Engineer: The target is FlgA, the flagellar basal body P-ring formation chaperone of Enterobacteriaceae: RMNFTVSCPQSWQMNVAVRPDVLVPVVMTKSLVARDTPLTANDVELKPYNVSAQRRDVLMVLDDAIGFSSKHALQPGRPITKEELVSPVLVGRDQPVMIIYQSAGITASMPGVALKNGRKGERVKVRNASSQRVISAMVAESGVVTTVSAE

The starting design is a 91-residue minibinder: MPDWTDVERLRLSDGTEVLLMARMSEEGTLEFFVAESRPPSTEKSDEQYLRALDRFIREKAKKYGVKNPKALEDVQAFFAESMLSPSRRRR

Predicted complex (target, then binder):
């Protein structure tokens, strides 16, 4: 273990606190993005950021953010973290959707309109496009809702 | 995605136009799609719709060799409940 000392000069003070700057490109928004708003390629950019003190998992690849939404509004100039992202919105309010029922090798479908935003697995109200009747359905994939629980 | 191979259009007594489509998917699933120009507006047109729907579903199930009476009833109910008013009681 250590133990020399040659002390005339102040040579031993030089290694007090060494925290290198660790600049890496991280994903940030270009401007304010409201919560629950899907991120597009135009919303995000890579910017150098010193991550040496960063404790949260930041995104370093644009594609890991595109299509996702945030639990909170995203401010520009701060890294986007994995923990603040949520599943992408797959149906939008007033979006045309396909209403699907599946049973034992048979699929039935009809056109509808989503009445609120929905992520995969969420139940949303959907209006049948012709009858105008409102039903409750589960978001299955982009533009698709089902009247049977996904199990 | 395969094209719809079975397409039928009909007009109900109230002028409503109905499109009925069916196909067998590559994965062996019998698929139905039903759309209408507007909701049926009379009891007679409701009956016409339900009768045409039942006939179409049964015909295509037979054509494609699908034998599952419960699933066919559920599909018919899905279309009927989604397209028709839950109650047409007089006011």
């Amino acid at each position: 273990r250590m133990n020399f000392t040659v002390s005339c000069p102040q040579s031993w003070q030089m290694n007090v606190a060494v925290r290198p700057d660790v600049l890496v490109p991280v994903v940030m928004t270009k401007s304010l993005v409201a919560r629950d708003t899907p991120l597009t390629a135009n919303d995000v950019e890579l910017k150098p950021y010193n991550v040496s003190a960063q404790r949260r998992d930041v995104l370093m690849v644009l594609d890991d953010a595109i299509g996702f939404s945030s639990k909170h509004a995203l401010q520009p100039g701060r890294p986007i973290t994995k923990e603040e992202l949520v599943s992408p919105v797959l149906v939008g309010r007033d979006q045309p959707v396909m209403i699907i029922y599946q049973s034992a090798g048979i699929t039935a479908s009809m056109p509808g309109v989503a009445l609120k935003n929905g992520r995969k697995g969420e139940r949303v109200k959907v209006r049948n496009a012709s009858s105008q009747r409102v039903i409750s359905a589960m978001v299955a994939e982009s533009g698709v809702v089902t009247t049977v629980s996904a199990e | 995605m395969p094209d719809w191979t079975d397409v039928e259009r009909l007009r109900l007594s109230d002028g409503t136009e109905v499109l009925l489509m069916a196909r067998m998917s590559e994965e062996g699933t019998l698929e139905f799609f039903v759309a209408e120009s507007r909701p049926p507006s009379t009891e007679k047109s409701d009956e016409q719709y339900l009768r045409a729907l039942d006939r179409f579903i049964r015909e295509k199930a037979k054509k494609y060799g699908v034998k599952n009476p419960k699933a066919l009833e559920d599909v018919q109910a899905f279309f009927a409940e989604s397209m028709l008013s839950p109650s047409r009681r007089r006011r």

How does it sit?

Analyst: All structures and binding outcomes here are computed, not measured. The binder's third strand pairs with the target through backbone hydrogen bonds from Leu30, Phe32 and Val34 to target Gly105, Thr107 and Ser109. Its second helix lays Leu72, Val75, Phe78 and Phe79 across a largely hydrophobic patch formed by target Tyr101, Ile106, Ala108 and Met110.

Engineer: What would you expect L72V+F78E to do to binding?

Analyst: Probably weaken it greatly. In the starting helix, Leu72 touches target Ile106, and Phe78 rests against target Tyr101, Ala108, Met110 and Thr147. The variant has no reliable docked arrangement. Burying glutamate's charge there is plausibly costly, though the shorter valine may contribute.

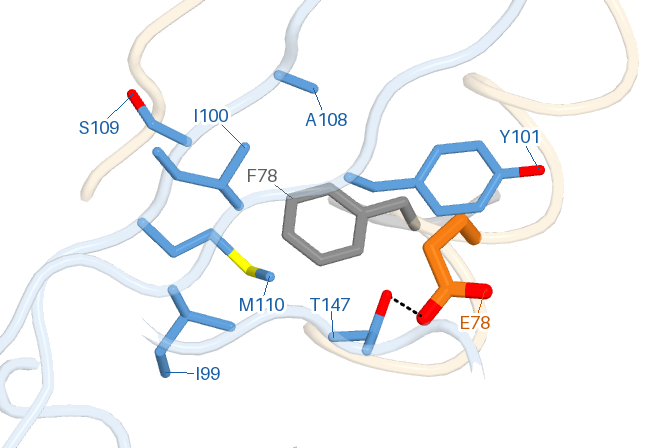
F78E near target Tyr101, Ala108 and Met110, with the old side chain gray, the new one orange and target residues blue. Here and below, any dashes link polar atoms that lie close in one sampled model; a bond that most other predictions lack is treated as absent in the text.

Engineer: Evaluate F78M+L84K: better binder, worse, or equivalent?

Analyst: A far worse binder, as predicted. Loop residue Leu84 originally makes a backbone hydrogen bond to target Arg133, but this variant cannot be placed with confidence. Methionine is hydrophobic yet lacks Phe78's flat ring, and lysine may be repelled by the arginine.

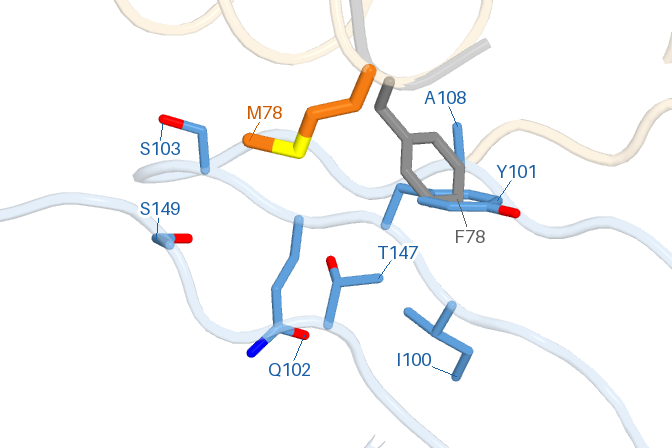
F78M with target Tyr101, Ala108 and Thr147.

Engineer: Verdict on F78M+L84G?

Analyst: Strongly detrimental in the prediction, again without a dependable binding mode. Glycine brings no charge to the loop, so repulsion cannot explain both results. Suspicion falls on the shared loss of Phe78, although neither trial isolates it.

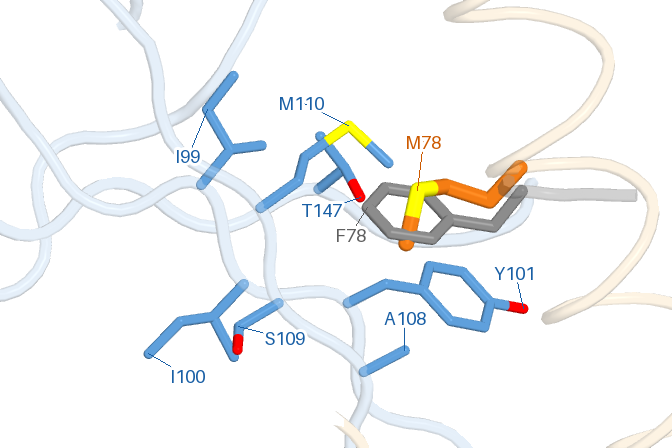
F78M with target Tyr101, Met110 and Thr147.

Engineer: Is binding lower or higher after L30E+F78G?

Analyst: Predicted to be much lower. Leu30 normally pairs with target Gly105 and Thr107, and now no clear complex emerges. Glycine removes the ring from the hydrophobic patch and may loosen the helix, while glutamate could unsettle the pairing strand.

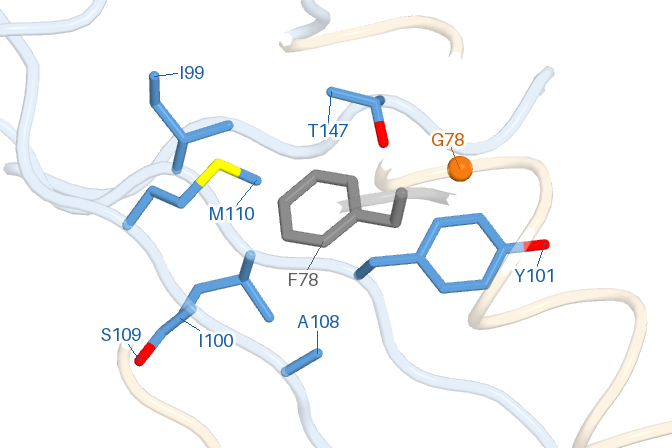
F78G with target Tyr101, Ala108 and Met110.

Engineer: Is A35W+V66F worth synthesizing for tighter binding?

Analyst: Probably not; predicted binding looks about the same. Binder strand position 35 trades contact with target Pro111 for a hydrogen bond to Ser130. In the binder's loop, Phe66 keeps valine's contact with target Ile106 and adds Gly105, but binder Leu72 loses Ile106. Gains and losses may cancel, and the start remains the running best.

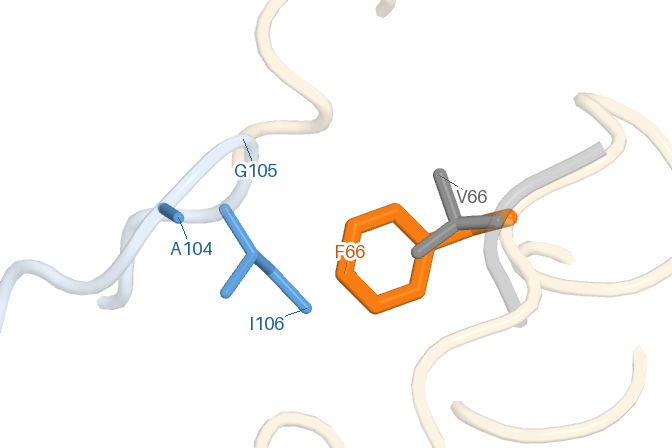
V66F with target Ala104, Gly105 and Ile106.

Engineer: Any binding benefit from A71V+L84K?

Analyst: None; it is a predicted liability. Helix position 71 moves its contact from target Ser103 to Ile106, which binder Leu72 no longer reaches. Lys84 only grazes target Arg133, without leucine's backbone hydrogen bond. Crowding in the helix and like charges at the loop could both contribute.

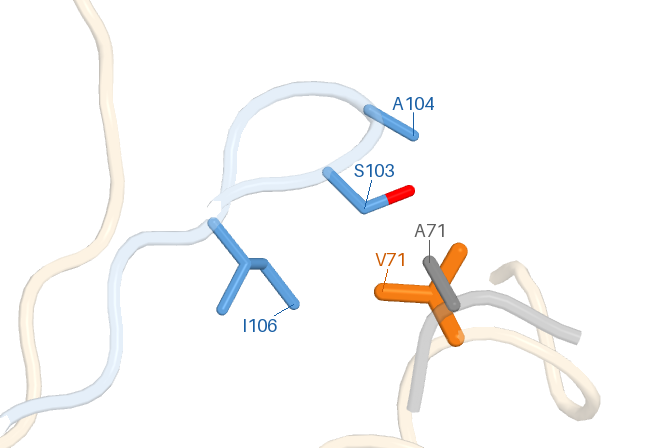
A71V with target Ser103, Ala104 and Ile106.

Engineer: What should R58Y+S82Q do to binding strength?

Analyst: Probably strengthen it, and this becomes the running best. Near the second helix's end, Gln82 retains serine's contact with target Met110 and backbone bond to Ser131, and adds a hydrogen bond to target Asn128. Its longer reach is a plausible explanation. Position 58, in the first helix, has no lasting target contact before or after, but could help indirectly.

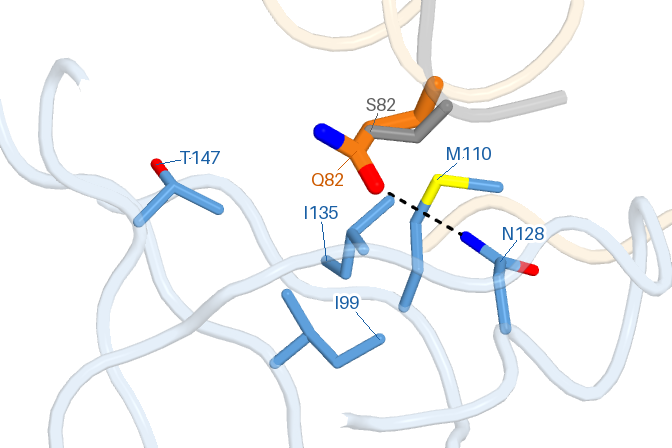
S82Q with target Met110, Asn128 and Ile135.

Engineer: On that design, is L30F+F78N better, worse, or equivalent?

Analyst: Far worse, by prediction. Leu30's strand pairing and Phe78's hydrophobic contacts give way to an uncertain placement. Small, polar asparagine seems a poor substitute for a ring beside target Tyr101 and Met110, though the bulkier strand residue may share the blame.

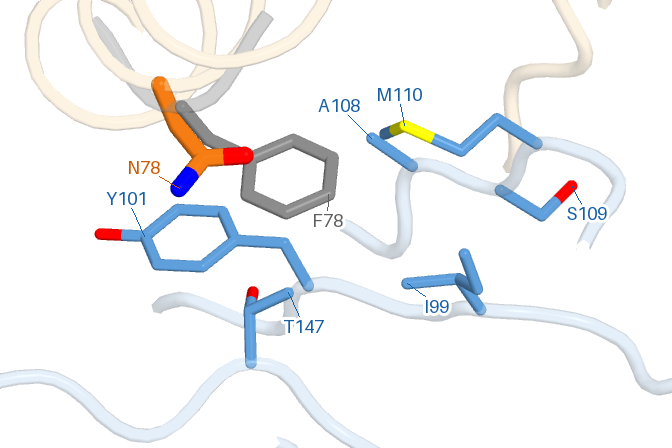
F78N with target Ile99, Tyr101 and Met110.

Engineer: Your verdict on E36A+L72I?

Analyst: Predicted to be beneficial, so both mutations join the running best. On the strand, Ala36 keeps the backbone hydrogen bond to target Ser130 but gives up glutamate's packing against it. In the helix, Ile72 only brushes target Ile106, where leucine sat closely. Binder Phe33 and Met83 also lose target Met110, so the contacts do not explain the gain.

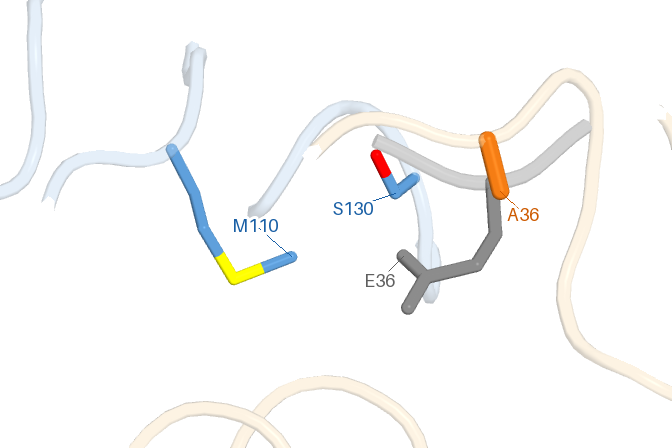
E36A with target Met110 and Ser130.

Engineer: Does N68Y+V75R leave binding lower or higher?

Analyst: Much lower in the prediction. Loop residue Asn68 hardly meets target Ala104, whereas helix residue Val75 nestles against target Tyr101 and Ile106. The variant finds no convincing fit, plausibly because a long, charged arginine cannot occupy that hydrophobic spot. The tyrosine's share is unknown.

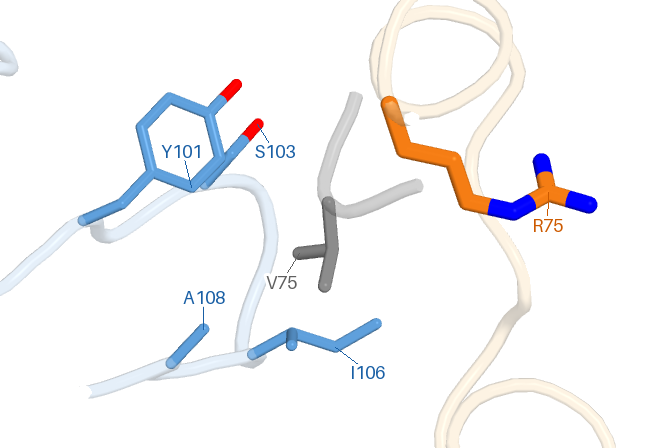
V75R with target Tyr101, Ile106 and Ala108.

Engineer: If I want tighter binding, is D74N+E81P worth making?

Analyst: No, it is expected to bind far worse. Asn74 stays against target Tyr101 but loses aspartate's hydrogen bond to Ser103. Pro81 loses glutamate's backbone bond to target Arg133 and merely skims Ser131. The binder shifts, and its Gln82 lets go of target Met110 and Ser131. Proline may distort the helix that carries all these positions.

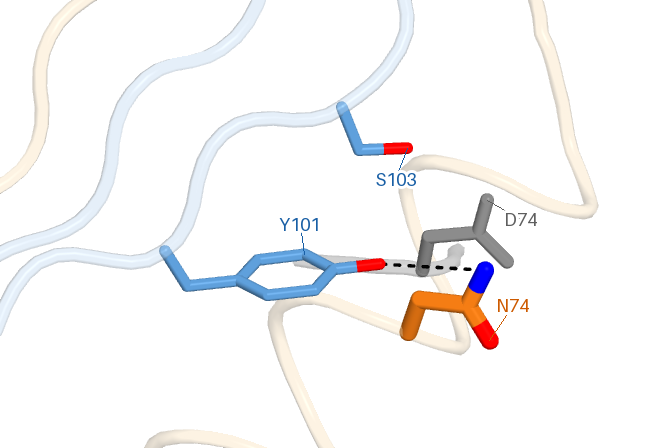
D74N with target Tyr101 and Ser103.

Engineer: Does F32S+D74E bring any benefit?

Analyst: None; it is a large predicted liability. In the running best, strand residue Phe32 leans on target Ile106 and pairs with Thr107 and Ser109, while binder Asp74 bonds to target Ser103. The variant's placement is unresolved. Serine probably strips hydrophobic support from the strand, and the longer glutamate may misplace the helix's hydrogen bond.

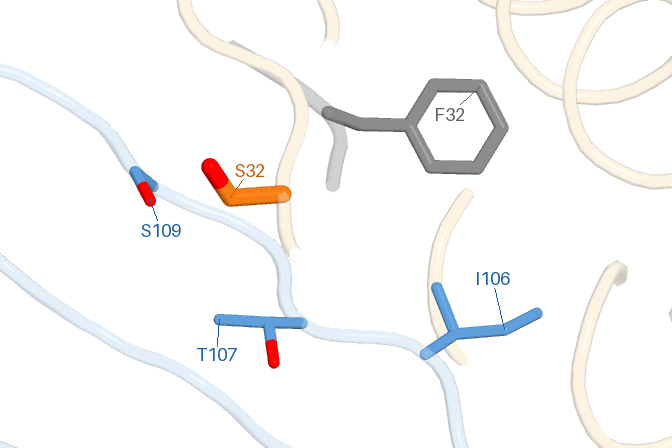
F32S with target Ile106, Thr107 and Ser109.

Engineer: How would you expect V34A+V75M to affect binding?

Analyst: It is predicted to weaken it. Ala34 preserves the backbone pairing with target Ser109. Met75 adds target Thr107 and Ala108 to valine's contacts, but binder Ala71, Asp74 and Phe78 lose their packing against target Ser103, Tyr101 and Thr147, respectively. The larger side chain may nudge the helix away, and alanine generally favors strands less than valine does.

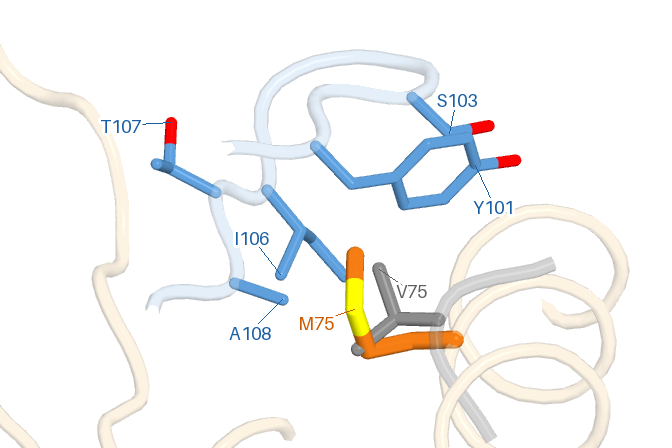
V75M with target Tyr101, Ile106, Thr107 and Ala108.

Engineer: Evaluate F32W+M83F: better, worse, or equivalent?

Analyst: A far worse binder, as modelled. Trp32 keeps the strand bonds but moves from target Ile106 to Ala108. At the helix's end, Phe83 adds target Met110 and Ser131 to methionine's contact with Ser130. Meanwhile, binder Val66 loses target Ile106, and binder Ala71 and Asp74 lose target Ser103. The extra bulk may disturb the neighboring fit.

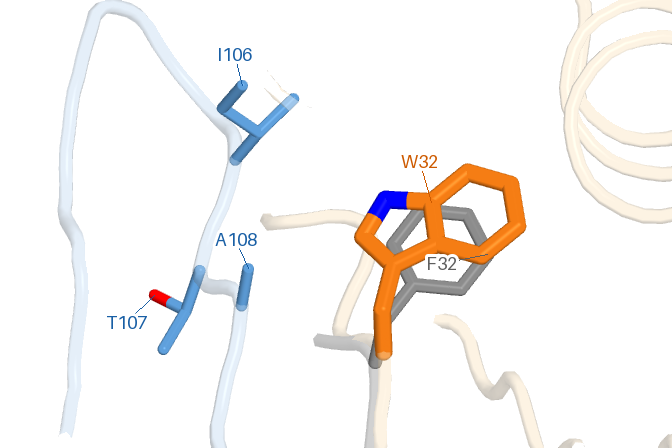
F32W with target Ile106, Thr107 and Ala108.

Engineer: Verdict on V34F+F78Y?

Analyst: Detrimental, according to the prediction. Phe34 still pairs with target Ser109. Tyr78 gains a hydrogen bond to target Thr147 but loses Ala108, while binder Asp74 and Gln82 lose target Tyr101 and Met110, respectively. Accommodating the hydroxyl may cost more than its bond returns, though Phe34 could also matter.

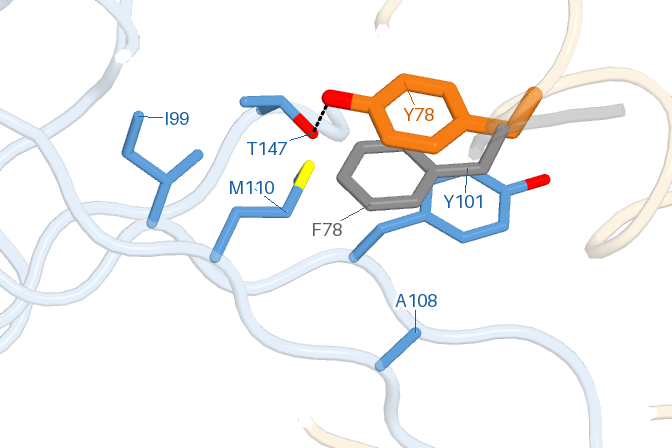
F78Y with target Tyr101, Ala108, Met110 and Thr147.

Engineer: Which design comes out best overall?

Analyst: The one carrying E36A+R58Y+L72I+S82Q, with a confidently modelled interface and predicted binding far better than the start: MPDWTDVERLRLSDGTEVLLMARMSEEGTLEFFVAASRPPSTEKSDEQYLRALDRFIYEKAKKYGVKNPKAIEDVQAFFAEQMLSPSRRRR

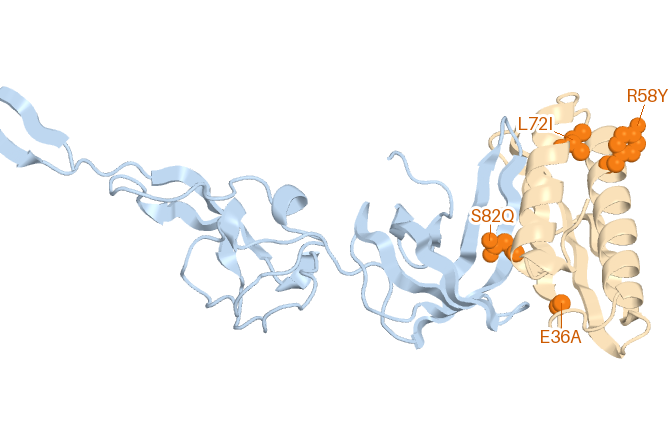
The whole final complex, with the target pale blue, the binder pale orange and the side chains changed by E36A+R58Y+L72I+S82Q as orange spheres.

Engineer: What does this target want from a binder?

Analyst: The predictions favor a strand whose backbone at positions 30, 32 and 34 pairs with target Gly105, Thr107 and Ser109, beside closely fitted hydrophobic side chains. That means phenylalanine at binder 32, 78 and 79 and compact valine at 75, together covering target Tyr101, Ile106, Ala108 and Met110.

Around that core, they favor hydrogen bonds from binder Asp74 to target Ser103 and from binder Gln82 to target Asn128, plus backbone bonds linking binder 81 and 84 to target Arg133.

They disfavor charge in the hydrophobic patch, replacing Phe78, shrinking or enlarging Phe32, extra bulk at 75, proline at 81 and lysine at 84. Because the mutations come in pairs, these single-position preferences are inferences. Added contacts alone are a poor guide, since a larger side chain can touch more of the target while its neighbors lose their hold.